The starting design is a 64-residue minibinder that rests against a helical surface of a DUF4376 domain-containing protein from Campylobacter sp. RM16192. All structures and outcomes described here are computed, and none has been verified experimentally.

Target sequence: MKYYNTKTKETIWENHIETKKGIFFLDSLTKEQREEFSLIPIVENKALEQPKDKYQYIKTTTEETEEAYIITEEIADVDIEMAKSIKLEELKKIRESKIAEPLNNVDVRNEKDIDNLDGSIRYFESLTTTGKIKWTMSDDTDKEMTKAELEEILKNYALRKALIFSQYQAYKTQVSSASSIDAIKAIVWG

Starting binder sequence: MEFDFSNSPFPYKYRIYYEVAKEIKEEGNGSPEARAKVRGLINATKELEGSEELIEAKEDLLKQ

Backbone model:
Amino acid sequence: MKYYNTKTKETIWENHIETKKGIFFLDSLTKEQREEFSLIPIVENKALEQPKDKYQYIKTTTEETEEAYIITEEIADVDIEMAKSIKLEELKKIRESKIAEPLNNVDVRNEKDIDNLDGSIRYFESLTTTGKIKWTMSDDTDKEMTKAELEEILKNYALRKALIFSQYQAYKTQVSSASSIDAIKAIVWG
Amino acid sequence: MEFDFSNSPFPYKYRIYYEVAKEIKEEGNGSPEARAKVRGLINATKELEGSEELIEAKEDLLKQ
């Protein structure tokens, strides 16, 4: 049995309390001792189900009565602004995933991969001659790459970003204009 | 195709973004699709805000 202290407004997590008179185990308290220590039982009305998706949460309310501290759980929808935020984060993750796909068997996963591509192109610029560099491809094979081939990768990466970010902005506008959680949930990339 | 990055107003690893945005704008001939793509690329470089030269370059790309 868990107890709530009506003087301190705290839940007792331990199975005992320490008092001036000593240590008392909560399961062994008399009614008179519970009154002396300002303890009332905690009654939990737990939710029987879980949130169906991230647009729901368990809402907890509490009520202190003379006989019990009542904790009630219920399933509630998030408010519409939270729903918009949730959808935008989902869309951002999809945006990043689409950008990070291999490009013509070249890894473009993150800024480090892009830095390596740009750094190799800058190396060729410093040489004033043409040449090739061994590149470890996305499938772990090796390919001899020219400056022009590396530039083509970066060009296509920039084109990919241009398209994907333009699509994201269009979805962001749809999210902003939505007037219900159901409308927000219906916005899907694709 | 090769690009000449020596005069790019975009720094370092974003030089190609500027050249690609220029191509999209020129080839798009003012179309709504081309403008959306250019704006998309500008948004992808959001961390580059602050420099007067960079701000001007981004604004020039977004002109019709």

Binder helix 1 makes most of the contacts. Its Tyr12 lies against target Arg122, while Ile16, Tyr17, Val20 and Ile24 cover the target stretch from Leu154 to Lys161. Binder Lys13 forms salt bridges with target Glu111 and Asp115, and binder Glu23 pairs with target Lys155. On binder helix 2, Lys37, Leu41 and Ala44 extend the interface toward target Ala162, Leu163 and Phe165. Each step is compared with the baseline, the best design up to that point.

## Step 1: Y12V/L48Q

The predicted interaction of the Y12V/L48Q variant gains greatly in strength over the starting design. Binder Val12 keeps the Arg122 contact of the tyrosine, adds target Ile121 and forms a backbone hydrogen bond to target Asp118, suggesting that a compact side chain lets helix 1 sit closer. On helix 2, Leu48 has no stable contact, whereas the glutamine amide hydrogen-bonds to target Lys161. Binder Arg15 and Glu47 also gain salt bridges to target Glu151 and Arg95, respectively. Either substitution could drive the gain, and both enter the baseline.

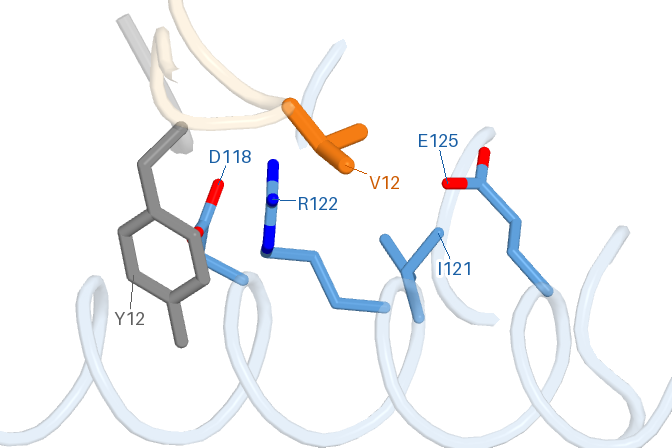
Y12V beside target Asp118, Ile121, Arg122 and Glu125, with the old binder laid onto the new pose (old side chain gray, new orange, target blue). These views use one predicted model apiece and draw its polar contacts as dashes; some don't hold up in repeat predictions, and the text doesn't count them.

## Step 2: F3Y/K13Y

For F3Y/K13Y, the affinity prediction is an improvement over the baseline. Binder position 13 gives up its salt bridges but keeps a backbone hydrogen bond to target Asp118. The tyrosine lies against target Ile114, Leu154 and Tyr157 and hydrogen-bonds to Lys161, while binder Phe10 settles onto target Glu111, Asp115 and Asp118. Nonpolar packing may be worth more here than the lost charge pairs. Loop position 3 has no lasting contact before or after, though its contribution is not isolated. Both substitutions are carried forward.

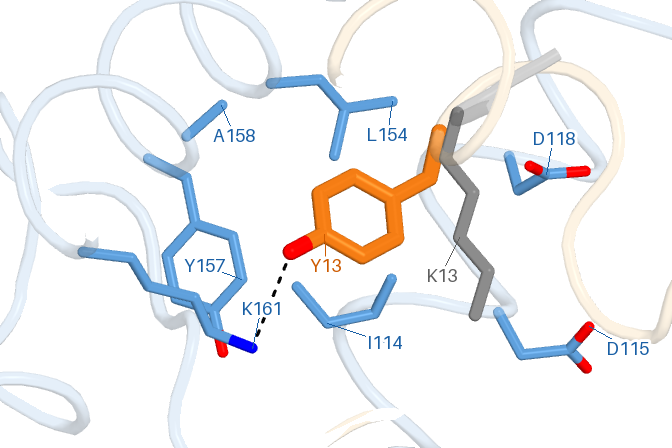
K13Y among target Ile114, Asp118, Leu154, Tyr157 and Lys161.

## Step 3: L41I/E47R

Modeling suggests that, upon L41I/E47R, the binder loses much of its affinity. Binder position 41 touches target Ala162 as either residue. Binder Glu47, however, pairs with target Arg95 and leans on Phe165, and Arg47 does neither, plausibly because it brings positive charge toward another arginine. The salt bridge from binder Glu23 to target Lys155 also disappears. The baseline stands.

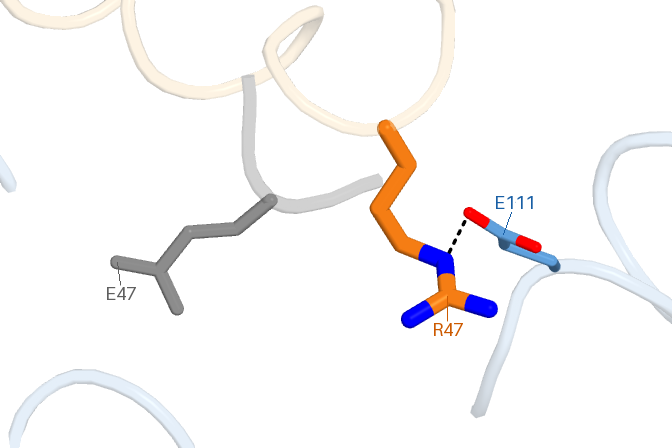
E47R and target Glu111, with the old binder laid onto the new pose.

## Step 4: P11Q/Y13I

With P11Q/Y13I, the computed outcome is a large decline, and the binder cannot be placed reliably. In the baseline, binder Pro11 touches target Arg122 from the loop before helix 1, and glutamine may loosen that loop. Isoleucine at binder position 13 cannot supply the tyrosine's hydrogen bond to target Lys161. This pair alone does not separate the effects, and it is dropped.

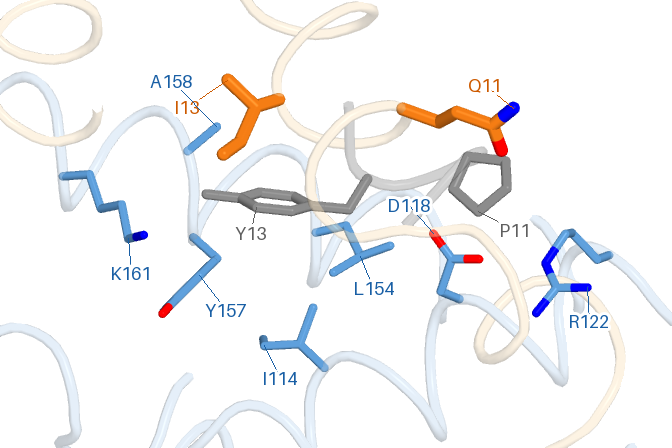
P11Q/Y13I laid onto the baseline pose, near target Asp118, Arg122, Tyr157 and Lys161.

## Step 5: K37A/N43A

The K37A/N43A variant's predicted affinity is much lower than the baseline's. Neither of these helix 2 residues holds a steady target contact in the baseline, and binder Ala43 even gains one with target Gln169. The contacts do not explain the decline. Neither substitution is kept.

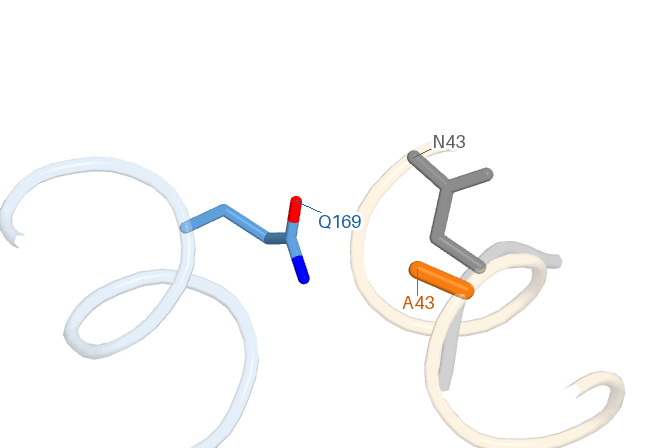
N43A beside target Gln169.

## Step 6: F10R/L41I

If F10R/L41I is tested, it is expected to come out far behind the baseline. Like the phenylalanine, binder Arg10 lies over target Glu111, Ile114, Asp115 and Asp118, and it adds a salt bridge to Asp115. Binder Ile41 still meets target Ala162, but binder Ile16 and Glu47 lose their packing with target Glu151 and Phe165, respectively. L41I is shared with step 3, so a β-branched residue may sit poorly here, although F10R could also be responsible. The baseline is unchanged.

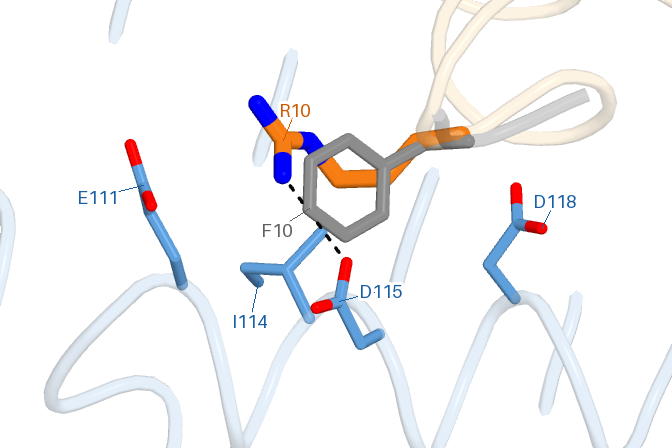
F10R against target Glu111, Ile114, Asp115 and Asp118.

## Step 7: R15F/I16V

The modeled interaction of the R15F/I16V variant is far weaker than the baseline's, with no dependable pose. Phenylalanine cannot replace the salt bridge from binder Arg15 to target Glu125. Valine shortens binder Ile16, which rests on target Glu151, Leu154 and Lys155. Either change could loosen helix 1, and both are discarded.

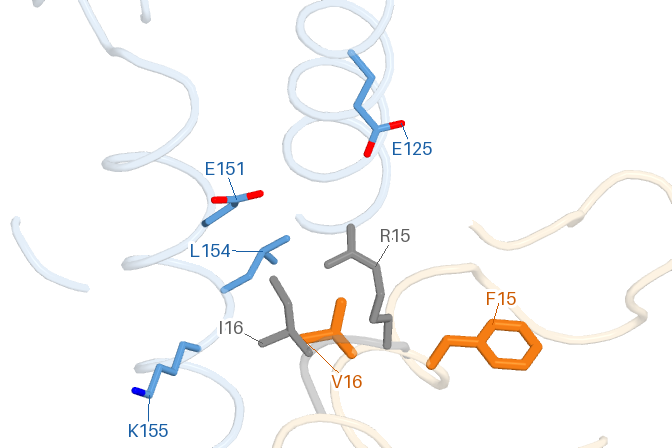
R15F/I16V near target Glu125, Glu151, Leu154 and Lys155.

## Step 8: F10H/Y17H

For F10H/Y17H, the affinity prediction is a steep decline, and the binder's placement becomes uncertain. In the baseline, binder Phe10 covers target Ile114 and nearby acidic residues, while binder Tyr17 lies on target Ala158. The smaller, more polar histidine probably buries less well at one or both sites. The pair is not retained.

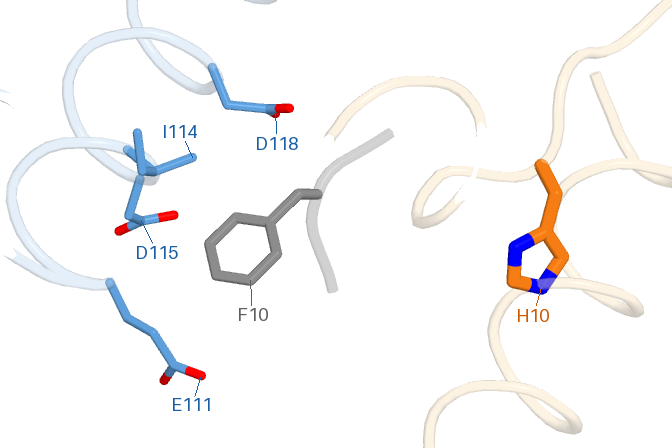
F10H laid onto the baseline pose, beside target Glu111, Ile114, Asp115 and Asp118.

## Step 9: V12T/V20Y

Modeling suggests that V12T/V20Y costs the binder much of its affinity and leaves it without a settled pose. Threonine resembles binder Val12 in shape but brings a hydroxyl toward target Ile121. Binder Val20 fits against target Lys155, Ala158 and Leu159, where a tyrosine ring may be too bulky. The baseline keeps both valines.

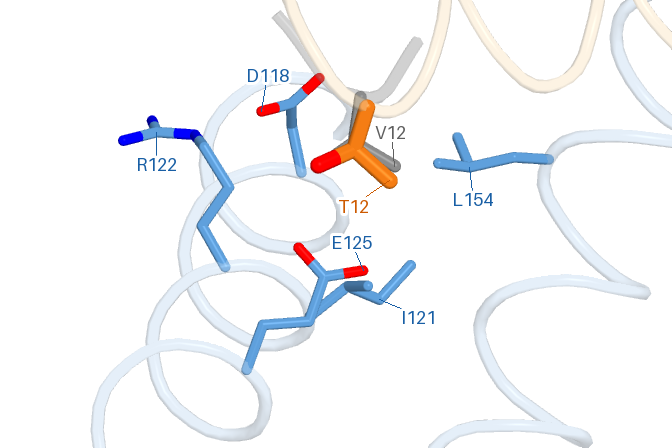
V12T near target Asp118, Ile121, Arg122, Glu125 and Leu154.

## Step 10: Y13I/K58M

With Y13I/K58M, the computed outcome is an improvement. Binder Ile13 keeps the backbone hydrogen bond to target Asp118 and the packing on Tyr157, but gives up Ile114, Leu154 and Lys161. Binder Tyr17 takes over the hydrogen bond to target Lys161, binder Arg15 regains target Glu151, and binder Phe10 loses contacts. Position 58, on binder helix 3, stays clear of the target, so any effect there is probably indirect. The comparison with step 4 points to P11Q as the liability there, unless K58M compensates for Ile13. Both substitutions join the baseline.

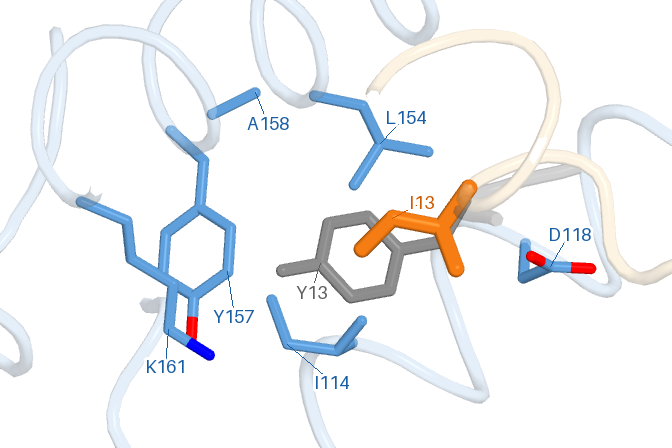
Y13I among target Ile114, Asp118, Leu154, Tyr157 and Lys161.

## Step 11: R15M/E47I

The R15M/E47I variant's predicted affinity is far lower than the new baseline's, and no reliable pose emerges. Binder Arg15 pairs with target Glu125 and Glu151, and binder Glu47 with target Arg95. Nonpolar replacements forfeit these salt bridges, which probably outweighs any relief from removing Glu47's charge near target Glu96. The baseline stands.

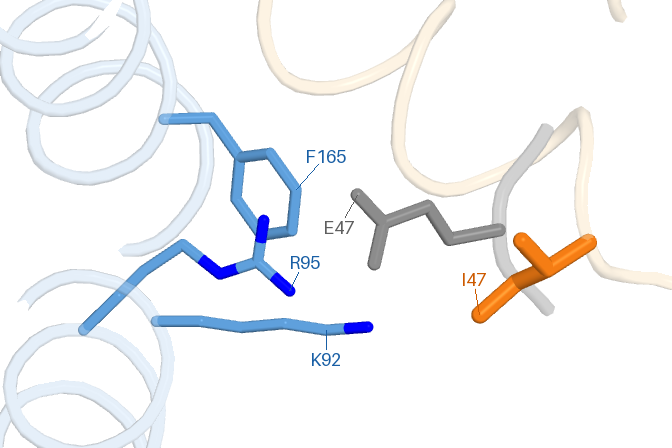
E47I laid onto the baseline pose, near target Lys92, Arg95 and Phe165.

## Step 12: N43V/E47S

If N43V/E47S is tested, it is predicted to fall well behind the baseline, and its pose is unresolved. Binder Asn43 only grazes target Phe165 and Gln169. Serine at binder position 47 is polar but short and uncharged, so losing the target Arg95 salt bridge is a plausible cause, though N43V may contribute. Both are dropped.

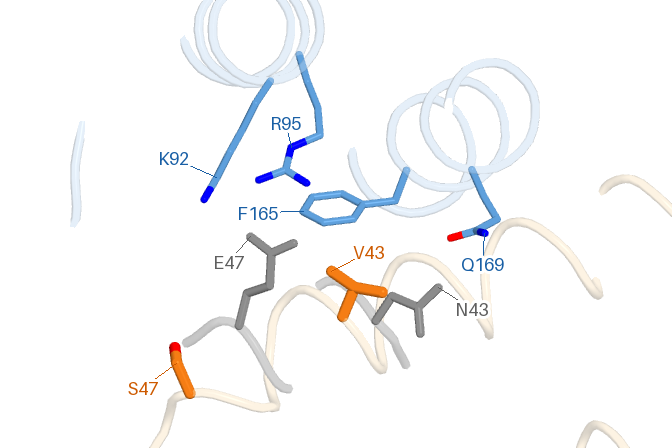
N43V/E47S laid onto the baseline pose, near target Arg95, Phe165 and Gln169.

## Step 13: V12L/I16M

The modeled interaction of the V12L/I16M variant loses a great deal of strength, and the binder has no convincing placement. Both substitutions preserve hydrophobicity but alter the shape of helix 1, where binder Val12 meets target Ile121 and binder Ile16 meets target Leu154. Fit therefore seems to matter at one or both positions. Neither is kept.

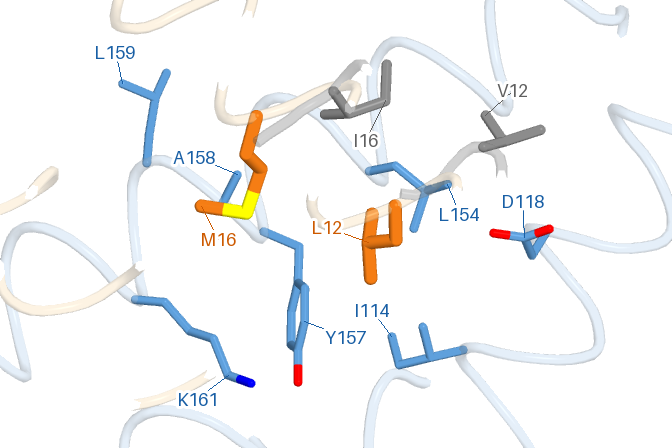
V12L/I16M laid onto the baseline pose, near target Ile114, Asp118, Leu154 and Tyr157.

## Step 14: P11F/E47P

For P11F/E47P, the affinity prediction is a large decline, with no trustworthy pose. Binder Pro11 only brushes target Asp118, so its role may be to shape the loop. Proline at binder position 47 removes the charge that pairs with target Arg95 and may distort helix 2. The baseline is retained.

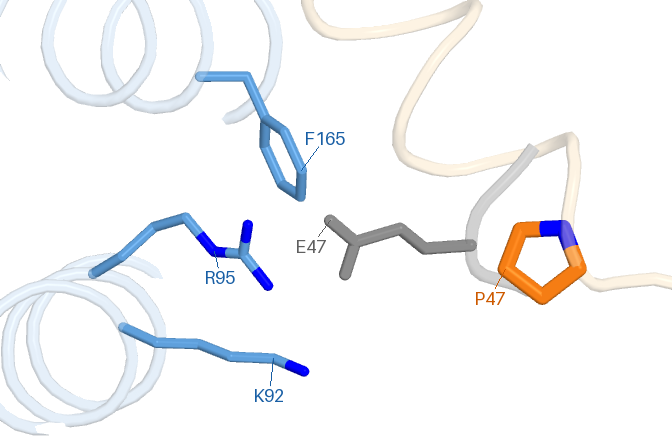
E47P laid onto the baseline pose, near target Lys92, Arg95 and Phe165.

## Step 15: V12I/E47R

Modeling suggests that, upon V12I/E47R, the binder loses affinity sharply and no longer docks reliably. Isoleucine adds bulk where binder Val12 sits against target Asp118, Ile121 and Arg122. Binder Arg47 again reverses the charge facing target Arg95, as in step 3, so V12I cannot be judged separately. The pair is discarded.

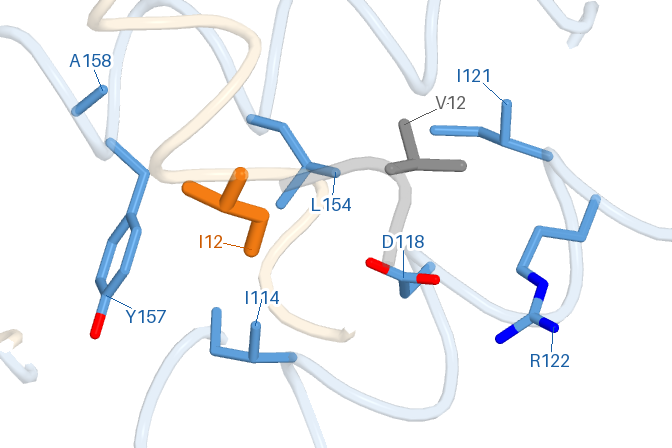
V12I laid onto the baseline pose, near target Asp118, Ile121 and Arg122.

## Final design and target preferences

The best design is that of step 10, carrying F3Y/Y12V/K13I/L48Q/K58M relative to the start. It is predicted to bind far better than the starting design, with a confidently modeled interface.

Final binder sequence: MEYDFSNSPFPVIYRIYYEVAKEIKEEGNGSPEARAKVRGLINATKEQEGSEELIEAMEDLLKQ

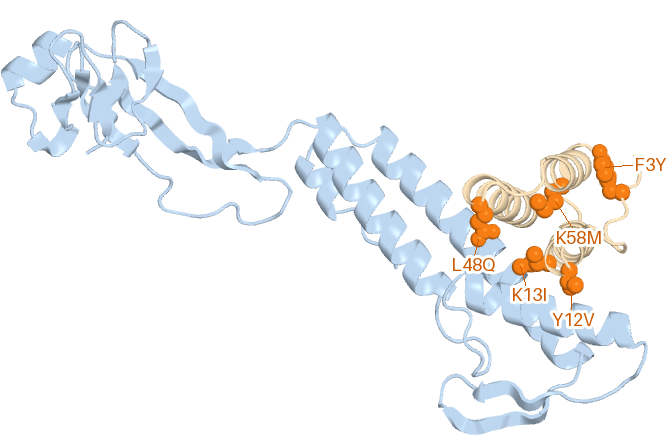
The final complex, with the target pale blue, the binder pale orange and side chains that differ from the start as orange spheres.

Substitutions are always paired, so preferences at single positions are inferences. The predictions favor a closely fitting nonpolar face on binder helix 1: Val12 against target Ile121 and Arg122, a hydrophobic residue at 13 against target Tyr157, and Ile16, Val20 and Ile24 along target Leu154 to Leu159. Binder Leu41 and Ala44 continue this face over target Ala162 and Phe165.

Around it, they favor complementary polar groups: binder Arg15 for target Glu125 and Glu151, binder Glu23 for target Lys155, and binder Tyr17 and Gln48 for target Lys161. An acidic residue at binder position 47, facing target Arg95, is the most consistent preference, since every variant that replaces Glu47 fares much worse.

The predictions disfavor larger or more polar residues at binder position 12, bulk at 20, isoleucine at 41, loss of the charge at 15 or 47, and replacement of Phe10 or Pro11 in the loop.